The target is the (S)-ureidoglycine aminohydrolase cupin domain-containing protein.

Target sequence: MTKLIRLVPEGSKGLEPCAVVPAEALLPGSAQPVERGAIELSDGETTGGIWEATPYAESFDNYPFHEMAHVISGRVVITPAGGEAQSFGPGDTYLMEKGFTGTFEVTETLRKFYFVAA

Starting binder sequence: NEGERVLVSLELGKLRLEVAEDEDGDFWFYVYDENGVELYYVEITRRLAEKAQRIADEAKTEEEKRSAAKQIYYLNFLRLKPAQ

Folding the sequences together gives this model.
Amino acid sequence: MTKLIRLVPEGSKGLEPCAVVPAEALLPGSAQPVERGAIELSDGETTGGIWEATPYAESFDNYPFHEMAHVISGRVVITPAGGEAQSFGPGDTYLMEKGFTGTFEVTETLRKFYFVAA
Amino acid sequence: NEGERVLVSLELGKLRLEVAEDEDGDFWFYVYDENGVELYYVEITRRLAEKAQRIADEAKTEEEKRSAAKQIYYLNFLRLKPAQ
Repeated sequence: MTKLIRLVPEGSKGLEPCAVVPAEALLPGSAQPVERGAIELSDGETTGGIWEATPYAESFDNYPFHEMAHVISGRVVITPAGGEAQSFGPGDTYLMEKGFTGTFEVTETLRKFYFVAA
Repeated sequence: NEGERVLVSLELGKLRLEVAEDEDGDFWFYVYDENGVELYYVEITRRLAEKAQRIADEAKTEEEKRSAAKQIYYLNFLRLKPAQ
């Protein structure tokens, strides 16, 4: 094993259906997203890969990861509780820190590279 | 799962979440539906299992339990594998 992985928007082995957003987290009136993803790295404490979701909105309570994400396509609006909304589109990169409480709203089908550390 | 020690059992909507230790000392996260059917599973580290246990133990009110269930779900959700 070379310990080097090229990340591509479609995933090294393609994207697979997944369902990581629980219905309990959805904001009122939100659709359940249709999700796909690829896990490229996971060591039990960190995970990196690609995630895709159709428009939806959810709330986070004390998010358990530091997350770096790079938006490949689409758009998400992230709003900290008590803070201002920020919009992220193609080419944008964000960090969401452990403890984040707020909302995450996909307004255009979102695909992102992500890396999370628990 | 038979023979495992259950460390956490919480409800998230219609789902039941469990963290358990098996007889080899490995830790697992499970998601069951409202009928007790296992939907997803993943092996987790001791550190994550202990964190989940602290989160669950500190939750007293129904609102706190709902929040704890969401936190524990997200702590493990990216690696979930379908049980069947």

All structures and all effects of sequence changes were predicted by computation, not measured.

## Trial 1: Y73V and Y74I

Binder Y73 lay against target V20 and P22, hydrogen-bonding to the V20 backbone. Binder Y74 touched target P22, F60 and P64 and hydrogen-bonded to E58. In predicted binding, Y73V with Y74I was a large step backward from the parent, the best design so far. No reliable bound arrangement emerged. Short, branched side chains probably could not replace the rings, though neither replacement was tested alone.

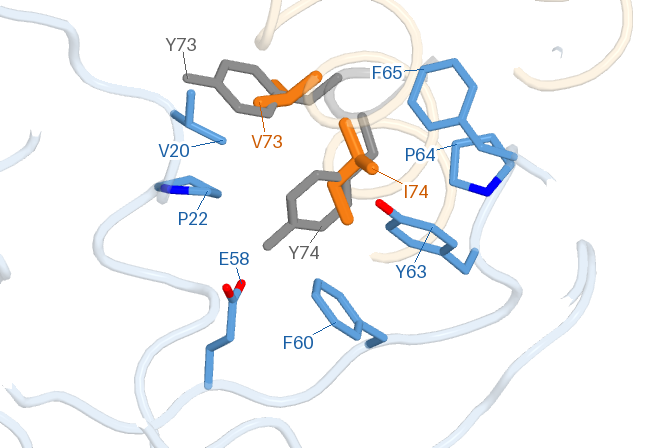
Y73V and Y74I, with old side chains gray, new ones orange, and target residues, including V20, P22, E58 and F60, blue. In every panel, a dashed line is a polar contact in that particular model; the discussion ignores those that don't recur across predictions.

## Trial 2: K70Q

Binder K70 touched target A25, hydrogen-bonded to S59 and formed a salt bridge with D61. Predicted binding under K70Q was preserved, and the parent stayed. Glutamine kept only a hydrogen bond to the target S59 backbone, suggesting that the salt bridge was dispensable.

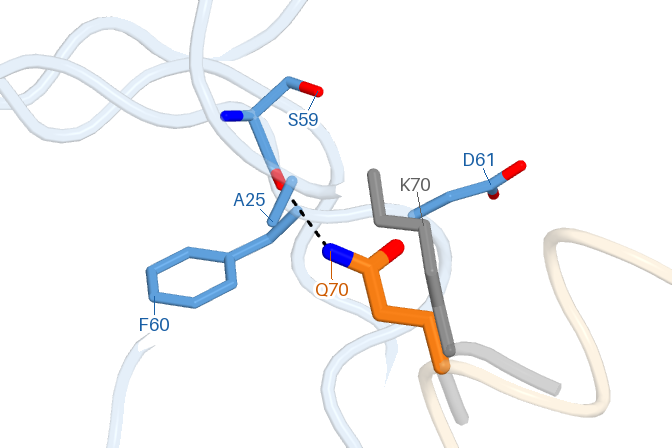
K70Q beside target A25, S59 and D61.

## Trial 3: R47D and L78Q

Binder R47 formed a salt bridge with target E45 and hydrogen-bonded to the A118 backbone, while binder L78 touched target T47 and Y114. Where R47D and L78Q were made, modelled affinity held about level, and the parent stayed. Aspartate put a like charge near target E45, and glutamine still touched Y114. New contacts elsewhere, with target A19 and F65, may have offset the losses.

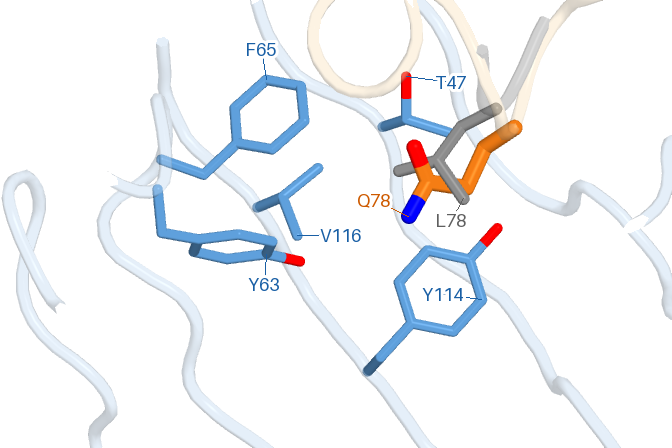
L78Q near target T47 and Y114.

## Trial 4: K51I and R79T

Binder K51, in the first helix, sat near target K98, and binder loop residue R79 touched target S42. In predicted binding, K51I with R79T was an improvement, and this design became the parent. Isoleucine made no steady target contact, and threonine only grazed target I39, S42 and T47. Relief of repulsion between the lysines may have helped, but the replacements were not separated.

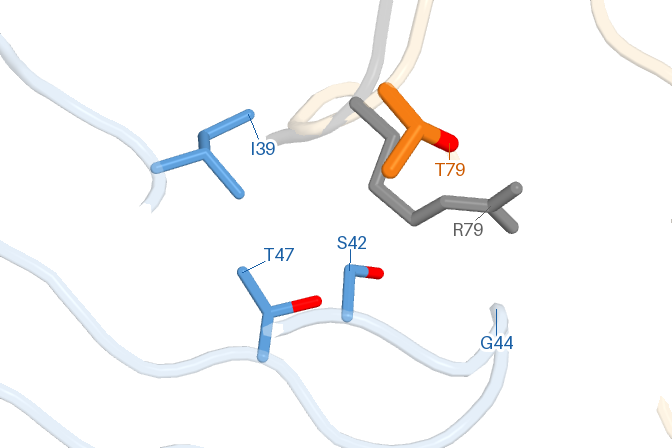
R79T near target I39, S42 and T47.

## Trial 5: L15V and L75M

Binder L15, on a strand, grazed target E24, and binder L75, in the second helix, rested on target P64. Computed binding under L15V and L75M was impaired. Valine had no steady contact, while methionine still reached target P64. Hydrogen bonds to target E24 and the S59 backbone disappeared elsewhere, perhaps reflecting a shifted fit.

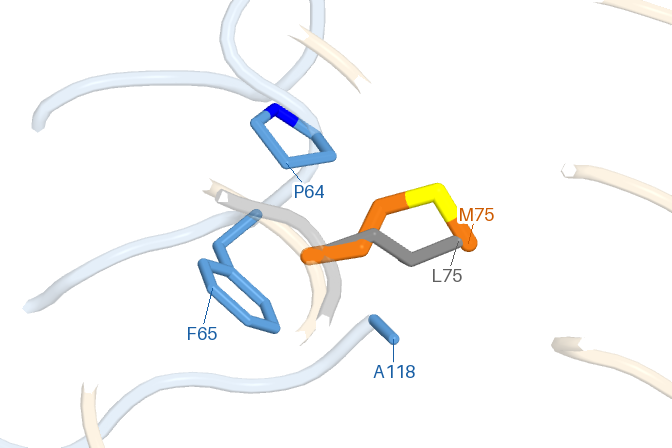
L75M beside target P64 and F65.

## Trial 6: L48A

Binder L48, in the first helix, lay against target E45. Where L48A was made, predicted affinity slipped. Alanine only brushed target G44, and binder T45 lost its packing and hydrogen bond with target E45. Leucine's bulk probably helped seat this patch.

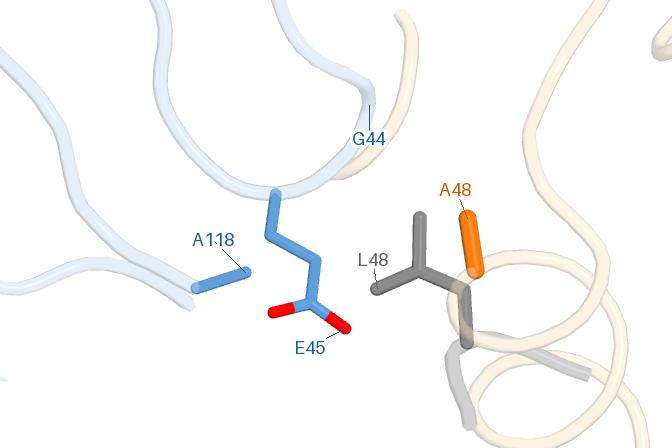
L48A near target G44 and E45.

## Trial 7: L12H, T45R and L48T

Binder L12 touched target P22 and E24. Binder T45 and L48 both met target E45, the threonine with a hydrogen bond. In modelled binding, L12H, T45R and L48T together were a large step backward. The binder could not be placed with confidence. Losing L48 plausibly contributed, as in trial 6, but the other replacements may also have hurt.

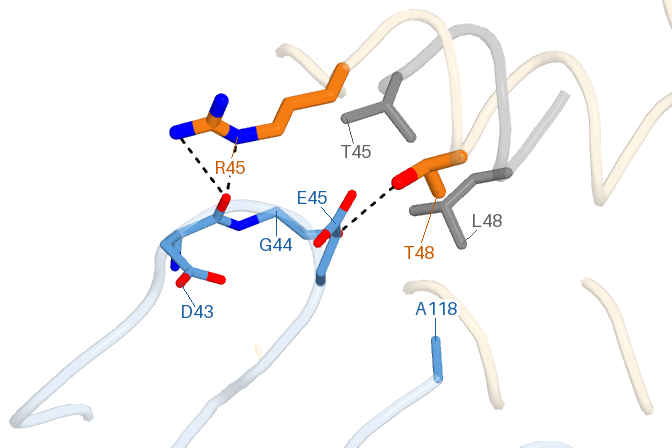
T45R and L48T near target G44 and E45.

## Trial 8: Q71M, Y73E and F77W

Binder Q71 hydrogen-bonded to target N62, binder Y73 engaged target P22 and the V20 backbone, and binder F77 touched target V20. Predicted binding under Q71M, Y73E and F77W was severely impaired. No dependable complex emerged. A charge facing nonpolar residues, lost hydrogen bonds or crowding by tryptophan could each have been responsible.

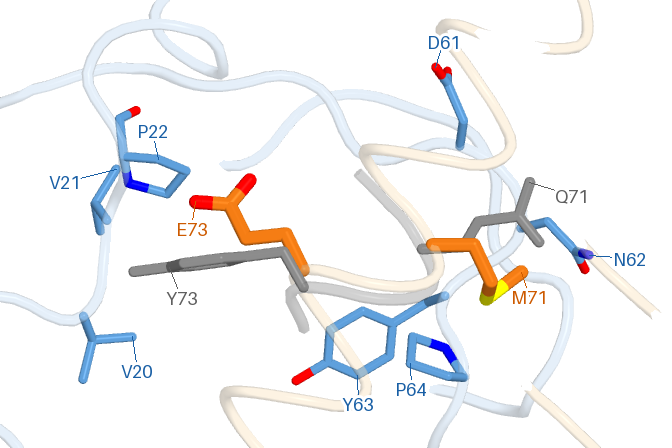
Q71M and Y73E, laid onto the parent's pose, near target V20, P22 and N62.

## Trial 9: K70D, Q71F and Y74V

Along the binder's second helix, K70 paired with target D61, Q71 bonded to target N62, and Y74 covered target P22, F60 and P64. Where K70D, Q71F and Y74V were made, expected affinity fell sharply. The binder's placement became uncertain. Aspartate may have repelled target D61, and the binder's Y74 ring was gone, as in trial 1.

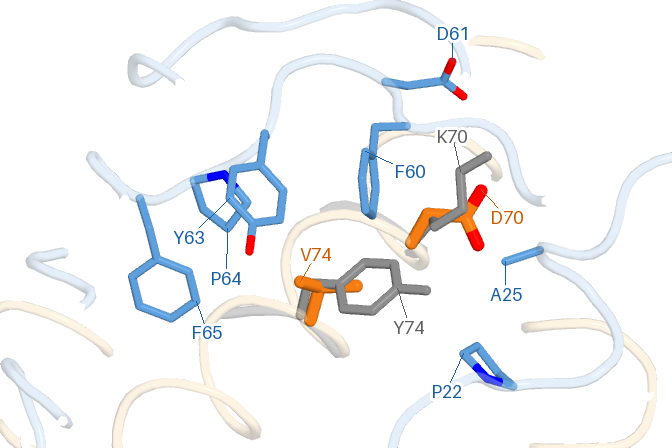
Y74V and K70D, laid onto the parent's pose, near target P22, F60 and D61.

## Trial 10: R47H and L75Q

Binder R47 formed its salt bridge with target E45, and binder L75 touched target P64. In predicted binding, R47H with L75Q was a step backward. Histidine scarcely reached target E45, while glutamine stayed against P64. Since trial 3 tolerated losing R47 and trial 5 also replaced L75, the leucine seemed the likelier loss, though it was never tested alone.

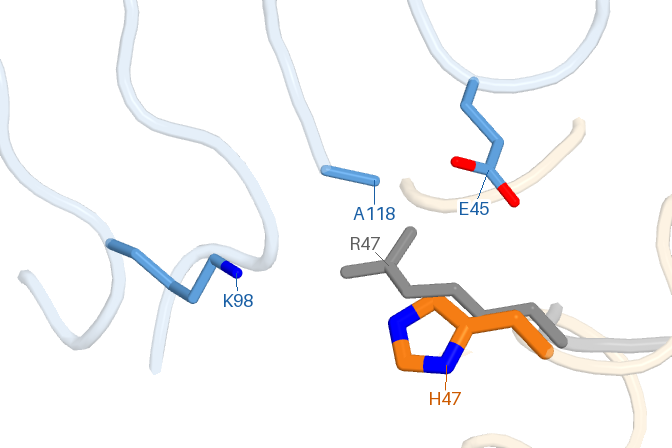
R47H near target E45, K98 and A118.

## Trial 11: K70I, F77I and A83S

Binder K70 engaged target A25, S59 and D61, binder F77 touched target V20, and binder A83 had no steady contact. Computed binding under K70I, F77I and A83S was improved, and all three were carried forward. Binder I70 lay against target E24 and A25, binder I77 met target V20 and T47, and binder S83 hydrogen-bonded to the target I39 backbone. The new packing, the anchored tail or both may have supplied the gain.

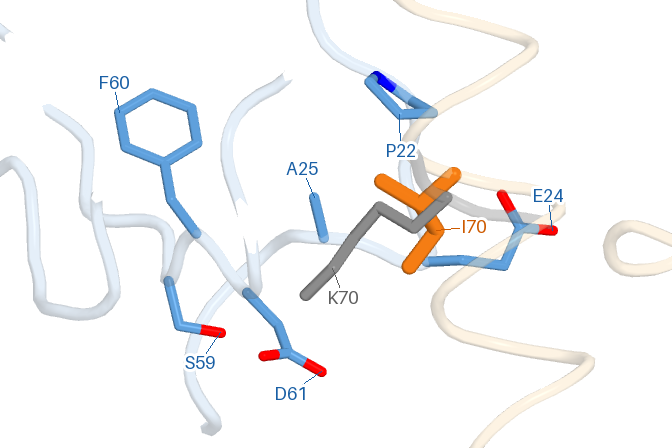
K70I near target E24, A25 and D61.

## Trial 12: Q84L

The binder's terminal residue, Q84, rested against target K13. Where Q84L was made, modelled affinity slipped. Leucine only grazed target A19, and binder L80 lost its backbone hydrogen bond to target S42. A nonpolar end may have unsettled the tail.

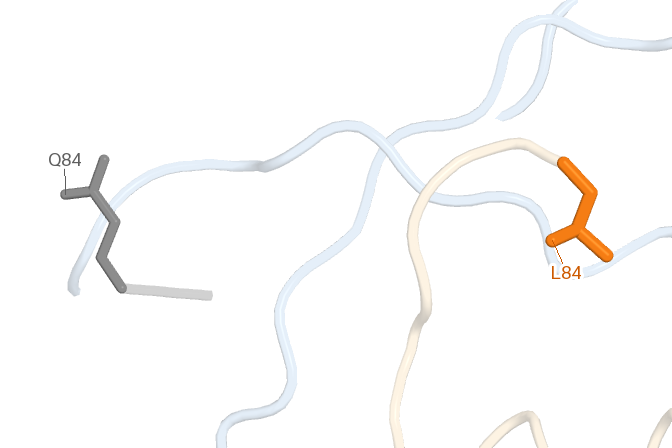
Q84L, with the parent laid onto the new pose and no target residue close enough to draw.

## Trial 13: L80V

Binder L80, in the tail, touched target I39 and made a backbone hydrogen bond to S42. In predicted binding, L80V was a large step backward. Valine merely brushed target S42, G44 and T47, and binder L78 also lost its backbone bond to target S42. Shortening the side chain and branching it nearer the backbone probably disturbed the tail's fit.

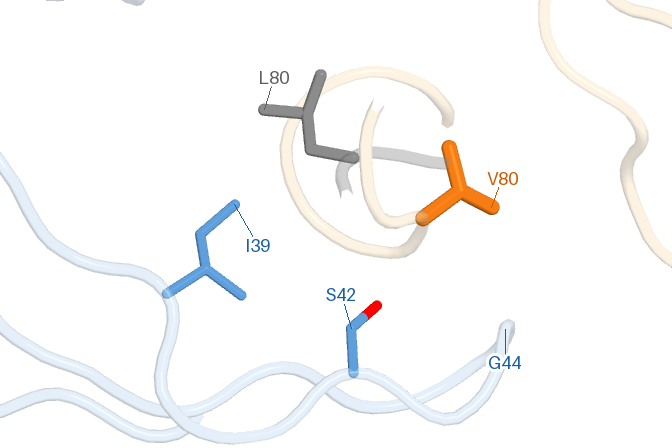
L80V near target I39, S42 and G44.

## Trial 14: Y73W

In this parent, binder Y73 touched target P22 but lacked its earlier hydrogen bond. Predicted binding under Y73W was improved, and the variant became the parent. Tryptophan kept the contact with target P22 and hydrogen-bonded to the V20 backbone. Its broad ring and NH donor likely suited that patch, although contacts also shifted around target E45 and T47.

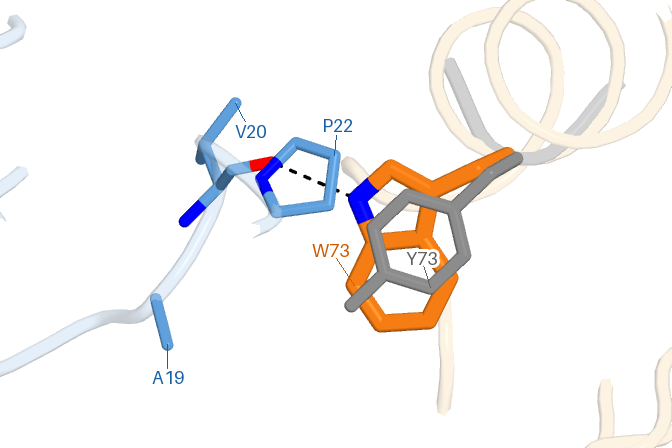
Y73W beside target A19, V20 and P22.

## Trial 15: R66K, L80K and P82Y

Binder R66, in the second helix, and tail residues L80 and P82 had no steady target contacts in this parent. Where R66K, L80K and P82Y were made, computed affinity slipped. The new residues reached target E24, S42, and I39 with E40, respectively. However, binder I77 left target V20 and binder L78 left target T47, losses that may have outweighed the additions.

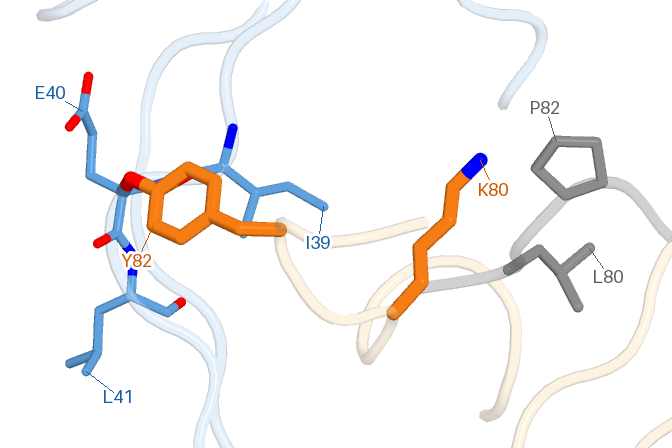
P82Y and L80K near target I39, E40 and L41, with the parent laid onto the new pose.

## Trial 16: V42A, I77M and L78V

Binder V42, on a strand, had no steady target contact, while binder I77 and L78 touched target V20 and T47, respectively. In predicted binding, V42A, I77M and L78V together were a step backward. Both contacts persisted, valine also reached target I39, and alanine made no steady contact, so the contacts did not explain the decline.

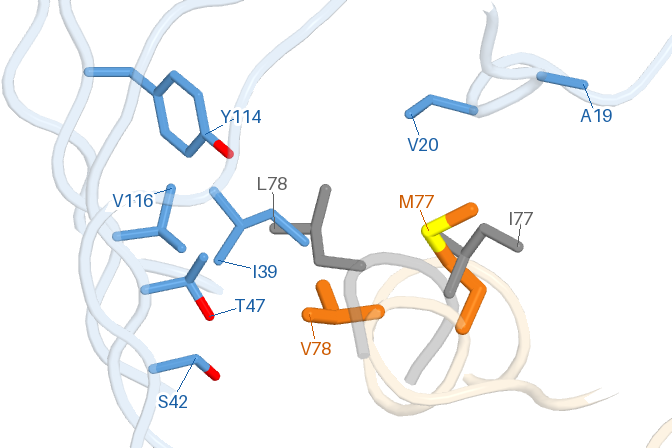
L78V and I77M near target V20, I39 and T47.

## The resulting design

The best design came from trial 14 and carried K51I, K70I, Y73W, F77I, R79T and A83S. Its predicted binding was far better than the starting binder's, and its interface was modelled with confidence.

Final sequence: NEGERVLVSLELGKLRLEVAEDEDGDFWFYVYDENGVELYYVEITRRLAEIAQRIADEAKTEEEKRSAAIQIWYLNILTLKPSQ

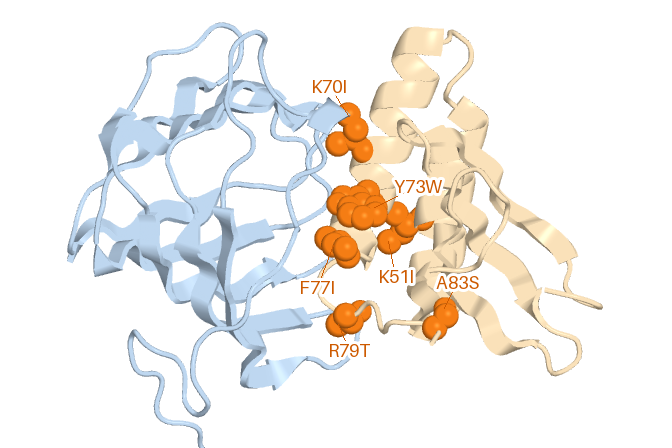
The whole final complex, with the target pale blue, the binder pale orange and side chains that differ from the start as orange spheres.

The predictions favored aromatic rings able to donate hydrogen bonds at binder positions 73 and 74: tryptophan against target V20 and P22, and tyrosine across target P22, F60 and P64, reaching E58. Around them, binder Q71 bonded to target N62, and nonpolar binder L75, I77 and L78 covered target P64, V20 and T47, respectively. Position 70 needed no positive charge. At a second patch, binder T45, R47 and L48 surrounded target E45, with the clearest evidence for leucine's bulk at 48. Removing the positive charge at binder position 51, near target K98, accompanied a gain.

The predictions disfavored shortening binder L48 or L80 and placing leucine at 84, each tested alone. Every combination that removed a ring at 73 or 74 fared far worse, and both that replaced L75 fared worse.